Engineer: What is the target?

Analyst: The L-amino acid N-acyltransferase YncA from Halobacteria, possibly just one domain of it. The site spans helices, strands and loops, mixing aromatic and aliphatic side chains with charged ones.

Engineer: The binder is a nanobody, and both chains are numbered sequentially as shown.

Target: MIRNAREDDFPGIRTTVQESWIATYSDYLGTDTVRTHVTSNEFYHSEELKERLADSEGVVLVVDDDAAGIIGYLYLTWDTTASSYLDANEADLRHIYLHPDYYGEGIGTRLLERGLKTLPESIDRVKVLFHPKNDGARAFYAAKNFESSGLLDLDPSKVGMPSSNVDPPEMYVRDLRENPP

Starting nanobody: QVQLVESGGGLVQAGGSLRLSCAASRRIDSRWTMAWFRQAPGKEREFVAKIIWMPGLTTYGDSVKGRFTISRDKGKNTVYLQMDSLKPEDTAVYYCAAFDFPSFSTSPGAFEYWGQGTQVTVSS

The predicted pose of the binder on its target:
Amino acid sequence: MIRNAREDDFPGIRTTVQESWIATYSDYLGTDTVRTHVTSNEFYHSEELKERLADSEGVVLVVDDDAAGIIGYLYLTWDTTASSYLDANEADLRHIYLHPDYYGEGIGTRLLERGLKTLPESIDRVKVLFHPKNDGARAFYAAKNFESSGLLDLDPSKVGMPSSNVDPPEMYVRDLRENPP
Amino acid sequence: QVQLVESGGGLVQAGGSLRLSCAASRRIDSRWTMAWFRQAPGKEREFVAKIIWMPGLTTYGDSVKGRFTISRDKGKNTVYLQMDSLKPEDTAVYYCAAFDFPSFSTSPGAFEYWGQGTQVTVSS
Repeated sequence: MIRNAREDDFPGIRTTVQESWIATYSDYLGTDTVRTHVTSNEFYHSEELKERLADSEGVVLVVDDDAAGIIGYLYLTWDTTASSYLDANEADLRHIYLHPDYYGEGIGTRLLERGLKTLPESIDRVKVLFHPKNDGARAFYAAKNFESSGLLDLDPSKVGMPSSNVDPPEMYVRDLRENPP
Repeated sequence: QVQLVESGGGLVQAGGSLRLSCAASRRIDSRWTMAWFRQAPGKEREFVAKIIWMPGLTTYGDSVKGRFTISRDKGKNTVYLQMDSLKPEDTAVYYCAAFDFPSFSTSPGAFEYWGQGTQVTVSS
């Protein structure tokens, strides 16, 4: 069941995010590094969930399975102060996580589409960032009518240095006027 | 738009310690990467340390490993650089940097927001 998150969902959300990080980032960082990180007391702290729930220009959804508990988590925001790359009339798909045991069952699609339906009518575009080596994310967003907007291009003049050896995140964008949920 | 404000710089004798602070003007969550860079006169900006906002994933430049420690205070949206066993070659302007994404790079080009810097001078 997809529903609005509550504060008492935090342990299930944390577990889901932990397992998703292990599945996603172990190839980039090494399995031992990722497991040490996600089992840290500081990983995905309950105060972060409280802050997201208090975001009056955001939505937090969970997938609550009768048998397994929380297996999915989504945070969308259209608060331009919460995301550094949003313009007016845009939303940021800031988090979408699914427990890896539930991949390939259409649950991620239903979670995303349900989140998109909560957006105000004034929101025309949804942006998402992901690591360029994350082929699974790329395939998922492409299948959900997101299109590549290229790698996020940082302005080198602001940093006083030429860009080199950087793997910037990749941005995909869904135009909600052409591709409504 | 994020503003970053460094503080805690100053003059210190070799072997001494300083703690730098960098306060962010908005909420920083687990996804952000925060970093310290430094620049001595006539040199390029050098990576010092970074932390993905979650505390288990820190990286240090070779010249400061074992002497400097990056940490954070979630309640204040603040990153710290504890600098111990300071040497004259640590003399530089220290810059706080940030990016709204988990960064695995130590390049200045991986960071979008920068503070104005704080001077650290280590006398012999």

Analyst: All structures and binding outcomes here are computed predictions, and none has been measured.

Engineer: What does F104T/G109Y/A110V do in the binder's CDR3?

Analyst: F104 rests against target Y25, L29 and H131, while G109 and A110 graze the area around target L154 and V166. Predicted affinity falls, and no reliable binding pose emerges. Losing the ring or crowding the small positions could be responsible.

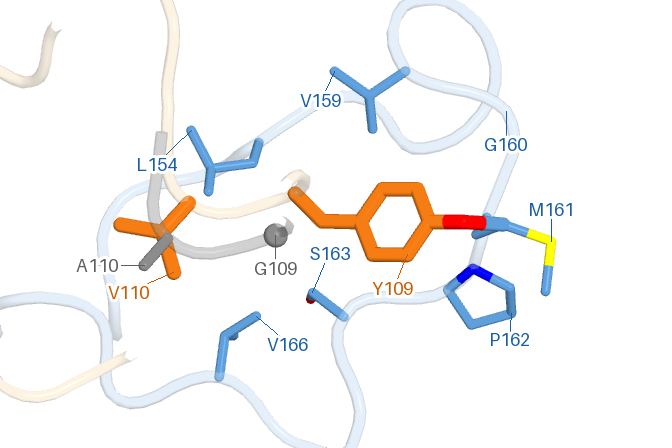
G109Y/A110V near target L154, V159 and V166, with old side chains gray, new ones orange and target residues blue. Only one of the repeated predictions is pictured each time, with dashes for its possible hydrogen bonds; a bond that most other predictions lack is treated as absent in the text.

Engineer: Back on the starting design, what about R27G/F101W/S105R?

Analyst: In CDR1, R27 forms a salt bridge with target E51. In CDR3, F101 lies against target L129, F130, H131 and P169, and S105 brushes target N165. Predicted affinity falls, with the binder's placement uncertain. Glycine cannot make that bridge and tryptophan may be too bulky, but the effects cannot be separated.

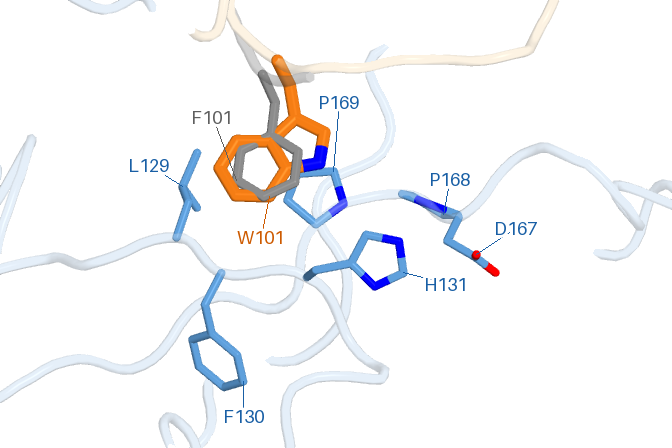
F101W beside target L129, F130, H131 and P169.

Engineer: And S30K alone?

Analyst: This CDR1 serine has a backbone hydrogen bond with target E48. The swap brings a steep fall in predicted affinity and no dependable pose. Lysine might seem suited to a glutamate, but perhaps it lacks room or is repelled by target R52.

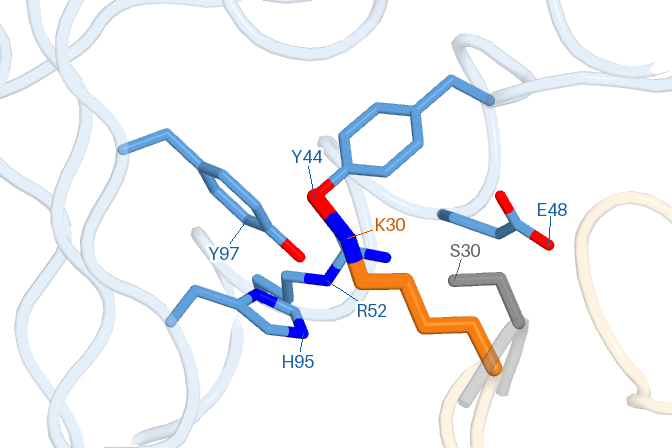
S30K near target Y44, E48 and R52.

Engineer: How does P55L fare in CDR2?

Analyst: The proline sits against target E42. With leucine, predicted affinity rises, making this the best design so far. L55 meets target W21 and H37 and gains a backbone hydrogen bond with H37, while binder L57 reaches target L29. A freer backbone and a greasy side chain probably suit this aromatic patch.

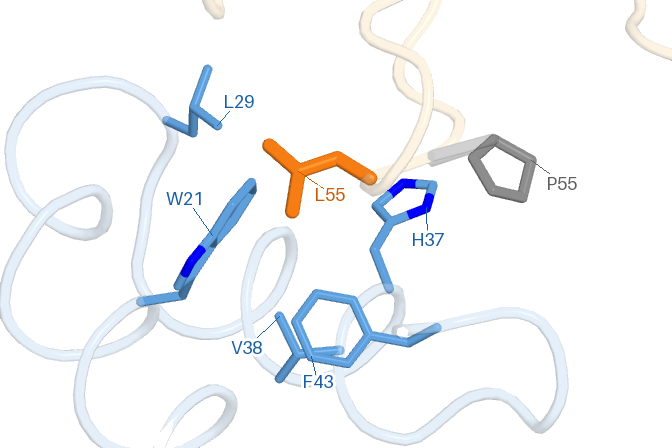
P55L near target W21, H37 and F43, with the old binder laid onto the new pose.

Engineer: Keeping L55, what happens with R31W?

Analyst: R31 in CDR1 forms a salt bridge with target D92 and hydrogen bonds with target Y85 and the R94 backbone, despite lying against R94's like charge. Predicted affinity falls sharply, and no trustworthy pose remains. Tryptophan presumably cannot replace that polar network.

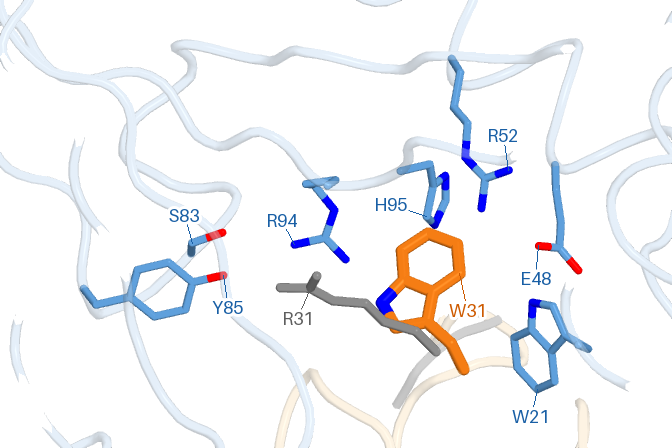
R31W near target Y85, R94 and H95, with the variant laid onto the earlier design's pose.

Engineer: What about L55T?

Analyst: L55 has those contacts with target W21 and H37. Threonine makes predicted affinity fall. It touches target W21 and F43 but loses H37, backbone bond included, so it may be too short and polar here.

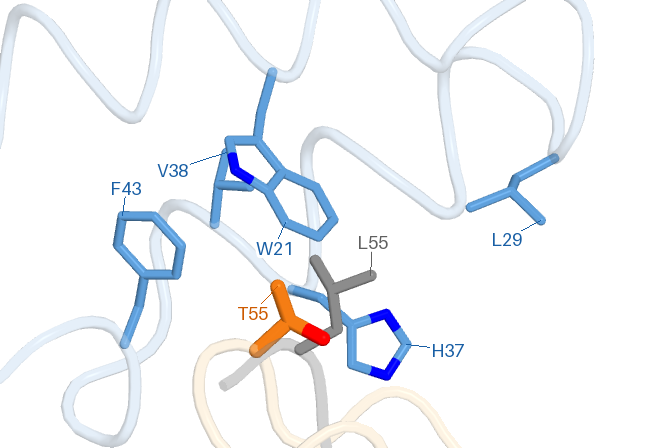
L55T among target W21, H37 and F43.

Engineer: And F99L in CDR3?

Analyst: F99 leans on target L152, L154 and P169. Predicted affinity rises, so L99 joins L55 in the best design so far. Leucine retains only P169, but CDR1 rearranges: binder R26 bonds to the target S83 backbone, and binder R27 and W32 meet target A82 and S84, though binder D29 loses its bridge to target R52. The smaller side chain may let the binder settle against that loop.

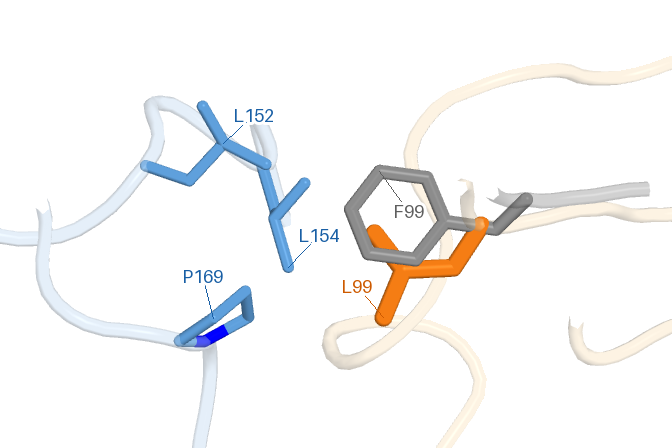
F99L beside target L152, L154 and P169.

Engineer: From there, what does M54S do?

Analyst: M54 in CDR2 nestles against target W21, F43 and Y44. With serine, predicted affinity falls. It only skims target E42, F43 and Y44, and binder R27 leaves target A82. Methionine's long, flexible side chain likely fills an aromatic hollow that serine cannot.

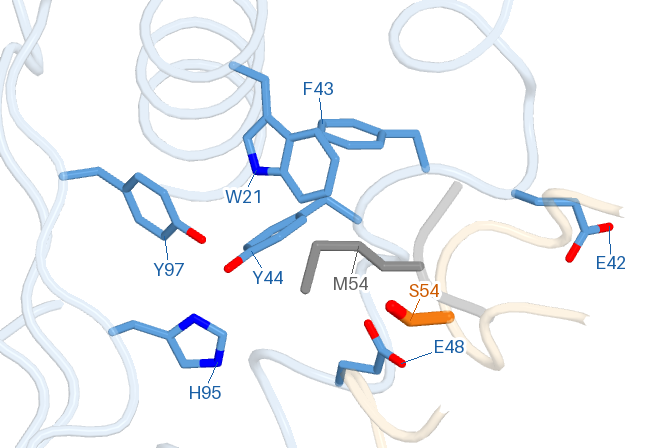
M54S near target W21, F43 and Y44.

Engineer: How about S103Y?

Analyst: S103 in CDR3 has no lasting contact with the target. Predicted affinity is essentially unchanged, and the swap is not kept. Tyrosine grazes target D167 and binder A110 picks up target P168, apparently too little to matter.

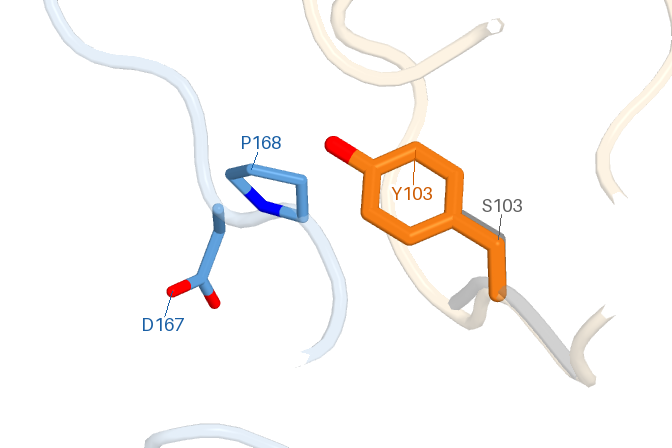
S103Y near target D167 and P168.

Engineer: And F111Y, in the same loop?

Analyst: F111 makes only glancing contact with target L154. Here predicted affinity falls. Tyrosine touches L154 just as lightly, and binder R27 loses target A82. The local contacts do not explain the drop.

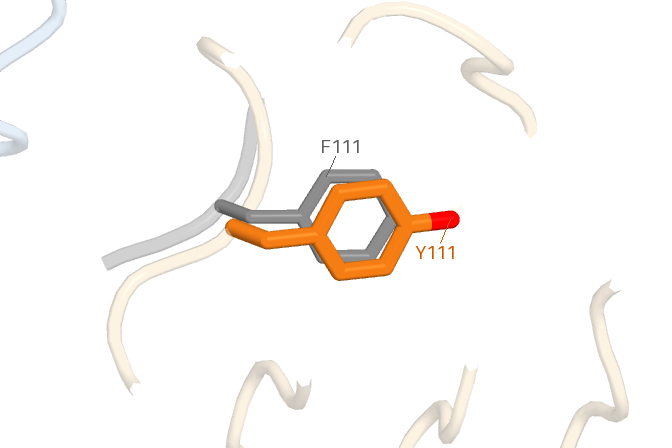
F111Y, with no target residue close enough to be drawn.

Engineer: What comes of M54S/S103Y/Y113H?

Analyst: M54 lies on the target's aromatic patch, S103 is free, and Y113 in CDR3 rests on target S84. There is a large fall in predicted affinity, and the binder shifts. S54 makes a backbone bond with target H37 and Y103 meets target P168 and P169, but H113 holds no stable contact. Binder D29 loses its bridge to target R94 and approaches the like charges of target E48 and E51. M54S probably contributes, given its result alone.

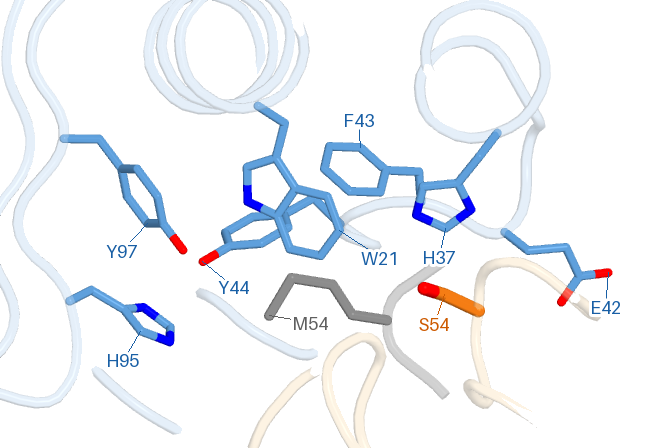
M54S near target W21, H37, F43 and Y44.

Engineer: What about F104V by itself?

Analyst: In the best design so far, F104 spans target W21, Y25, Y28, L29 and H131. Predicted affinity falls with valine, which keeps only H131. The binder moves, and its D29 trades target R94 for R52. A large ring seems needed to span this hydrophobic surface, consistent with the earlier design containing F104T.

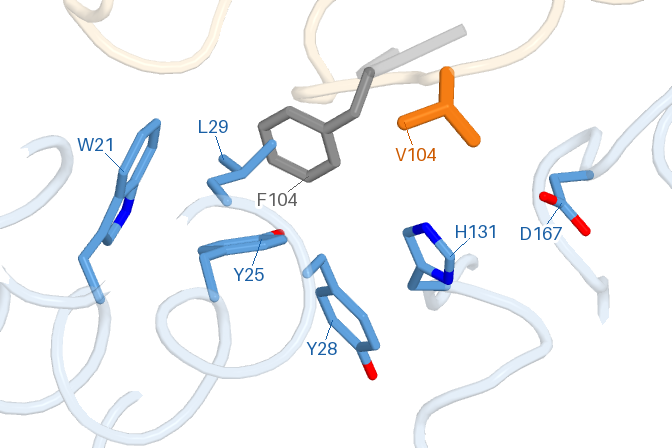
F104V among target W21, Y25, Y28, L29 and H131.

Engineer: And M54S/S103Y/F111Y?

Analyst: M54 contacts target W21, F43 and Y44, S103 has no regular partner, and F111 skims target L154. Predicted affinity falls a long way, leaving no credible pose. M54S and F111Y are each unfavorable alone, so their costs may add up.

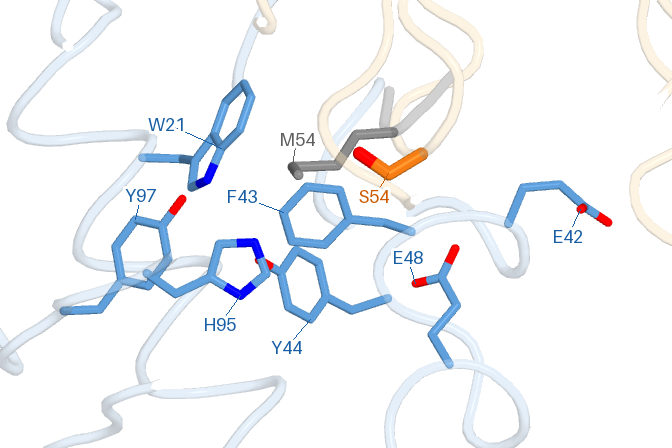
M54S beside target W21, F43 and Y44.

Engineer: How does W53L/S103Y/Y113H turn out?

Analyst: Neither W53 in CDR2 nor S103 touches the target consistently, while Y113 rests on target S84. Predicted affinity rises, and all three swaps enter the best design so far. L53 stays clear of the target, Y103 brushes target V166 and D167, and H113 grazes S84. Binder D100, S107 and A110 gain packing with target Y85, V166 and P168 respectively, although binder R72 loses its bridge to target E42. The loops may sit better, but no single swap can take the credit.

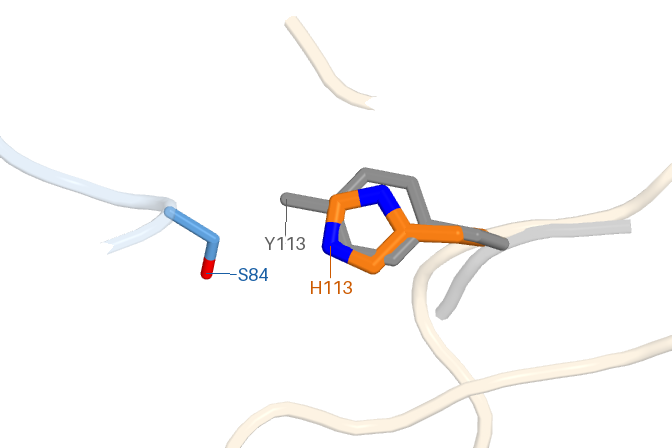
Y113H beside target S84.

Engineer: From that design, what does L55I/Y103S/H113Y do?

Analyst: L55 contacts target W21, H37 and F43, with its backbone bond to H37, while Y103 and H113 make the light contacts just described. Predicted affinity falls. I55 keeps the packing but lacks the bond, S103 loses touch, and Y113 returns to target S84. Binder D100 and A110 lose their packing with target Y85 and P168. Isoleucine branches next to the backbone, as threonine does, which may hinder the H37 bond, but the reversions could also matter.

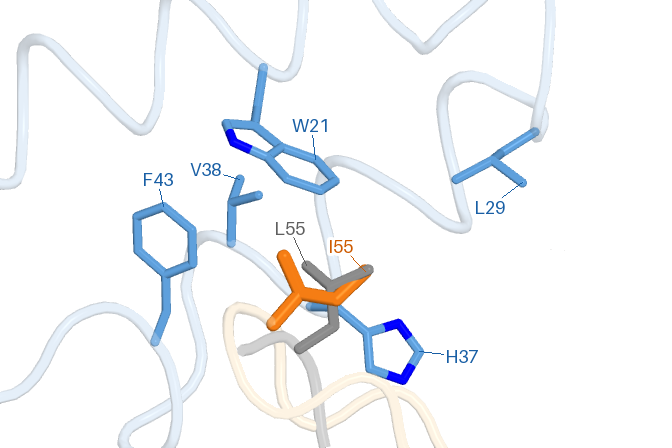
L55I among target W21, H37 and F43.

Engineer: So which design is best overall?

Analyst: The one carrying W53L/P55L/F99L/S103Y/Y113H. Its predicted affinity is far above the start's, and its interface is modelled with confidence.

Final nanobody: QVQLVESGGGLVQAGGSLRLSCAASRRIDSRWTMAWFRQAPGKEREFVAKIILMLGLTTYGDSVKGRFTISRDKGKNTVYLQMDSLKPEDTAVYYCAALDFPYFSTSPGAFEHWGQGTQVTVSS

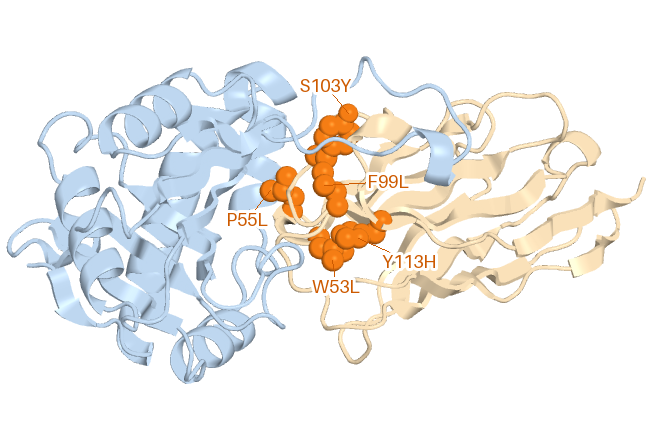
The whole final complex, with the target pale blue, the binder pale orange and side chains that differ from the start as orange spheres.

Engineer: What does this target want from a binder?

Analyst: The predictions favor hydrophobic side chains around target W21: methionine at binder 54, leucine at 55 with its backbone bond to target H37, and phenylalanine at 104 reaching target Y25, L29 and H131. Binder F101 covers target L129, F130 and P169, and leucine is preferred to phenylalanine at binder 99.

On the polar side, they favor a small serine at binder 30 beside target E48, and arginine at 31 for target Y85 and D92. Binder D29 and D100 pair with target R94, though neither is varied here. Leucine at binder 53, tyrosine at 103 and histidine at 113 are supported only as a set.

The predictions argue against shrinking binder 54 or 104, proline or threonine at 55, lysine at 30, tryptophan at 31 and tyrosine at 111.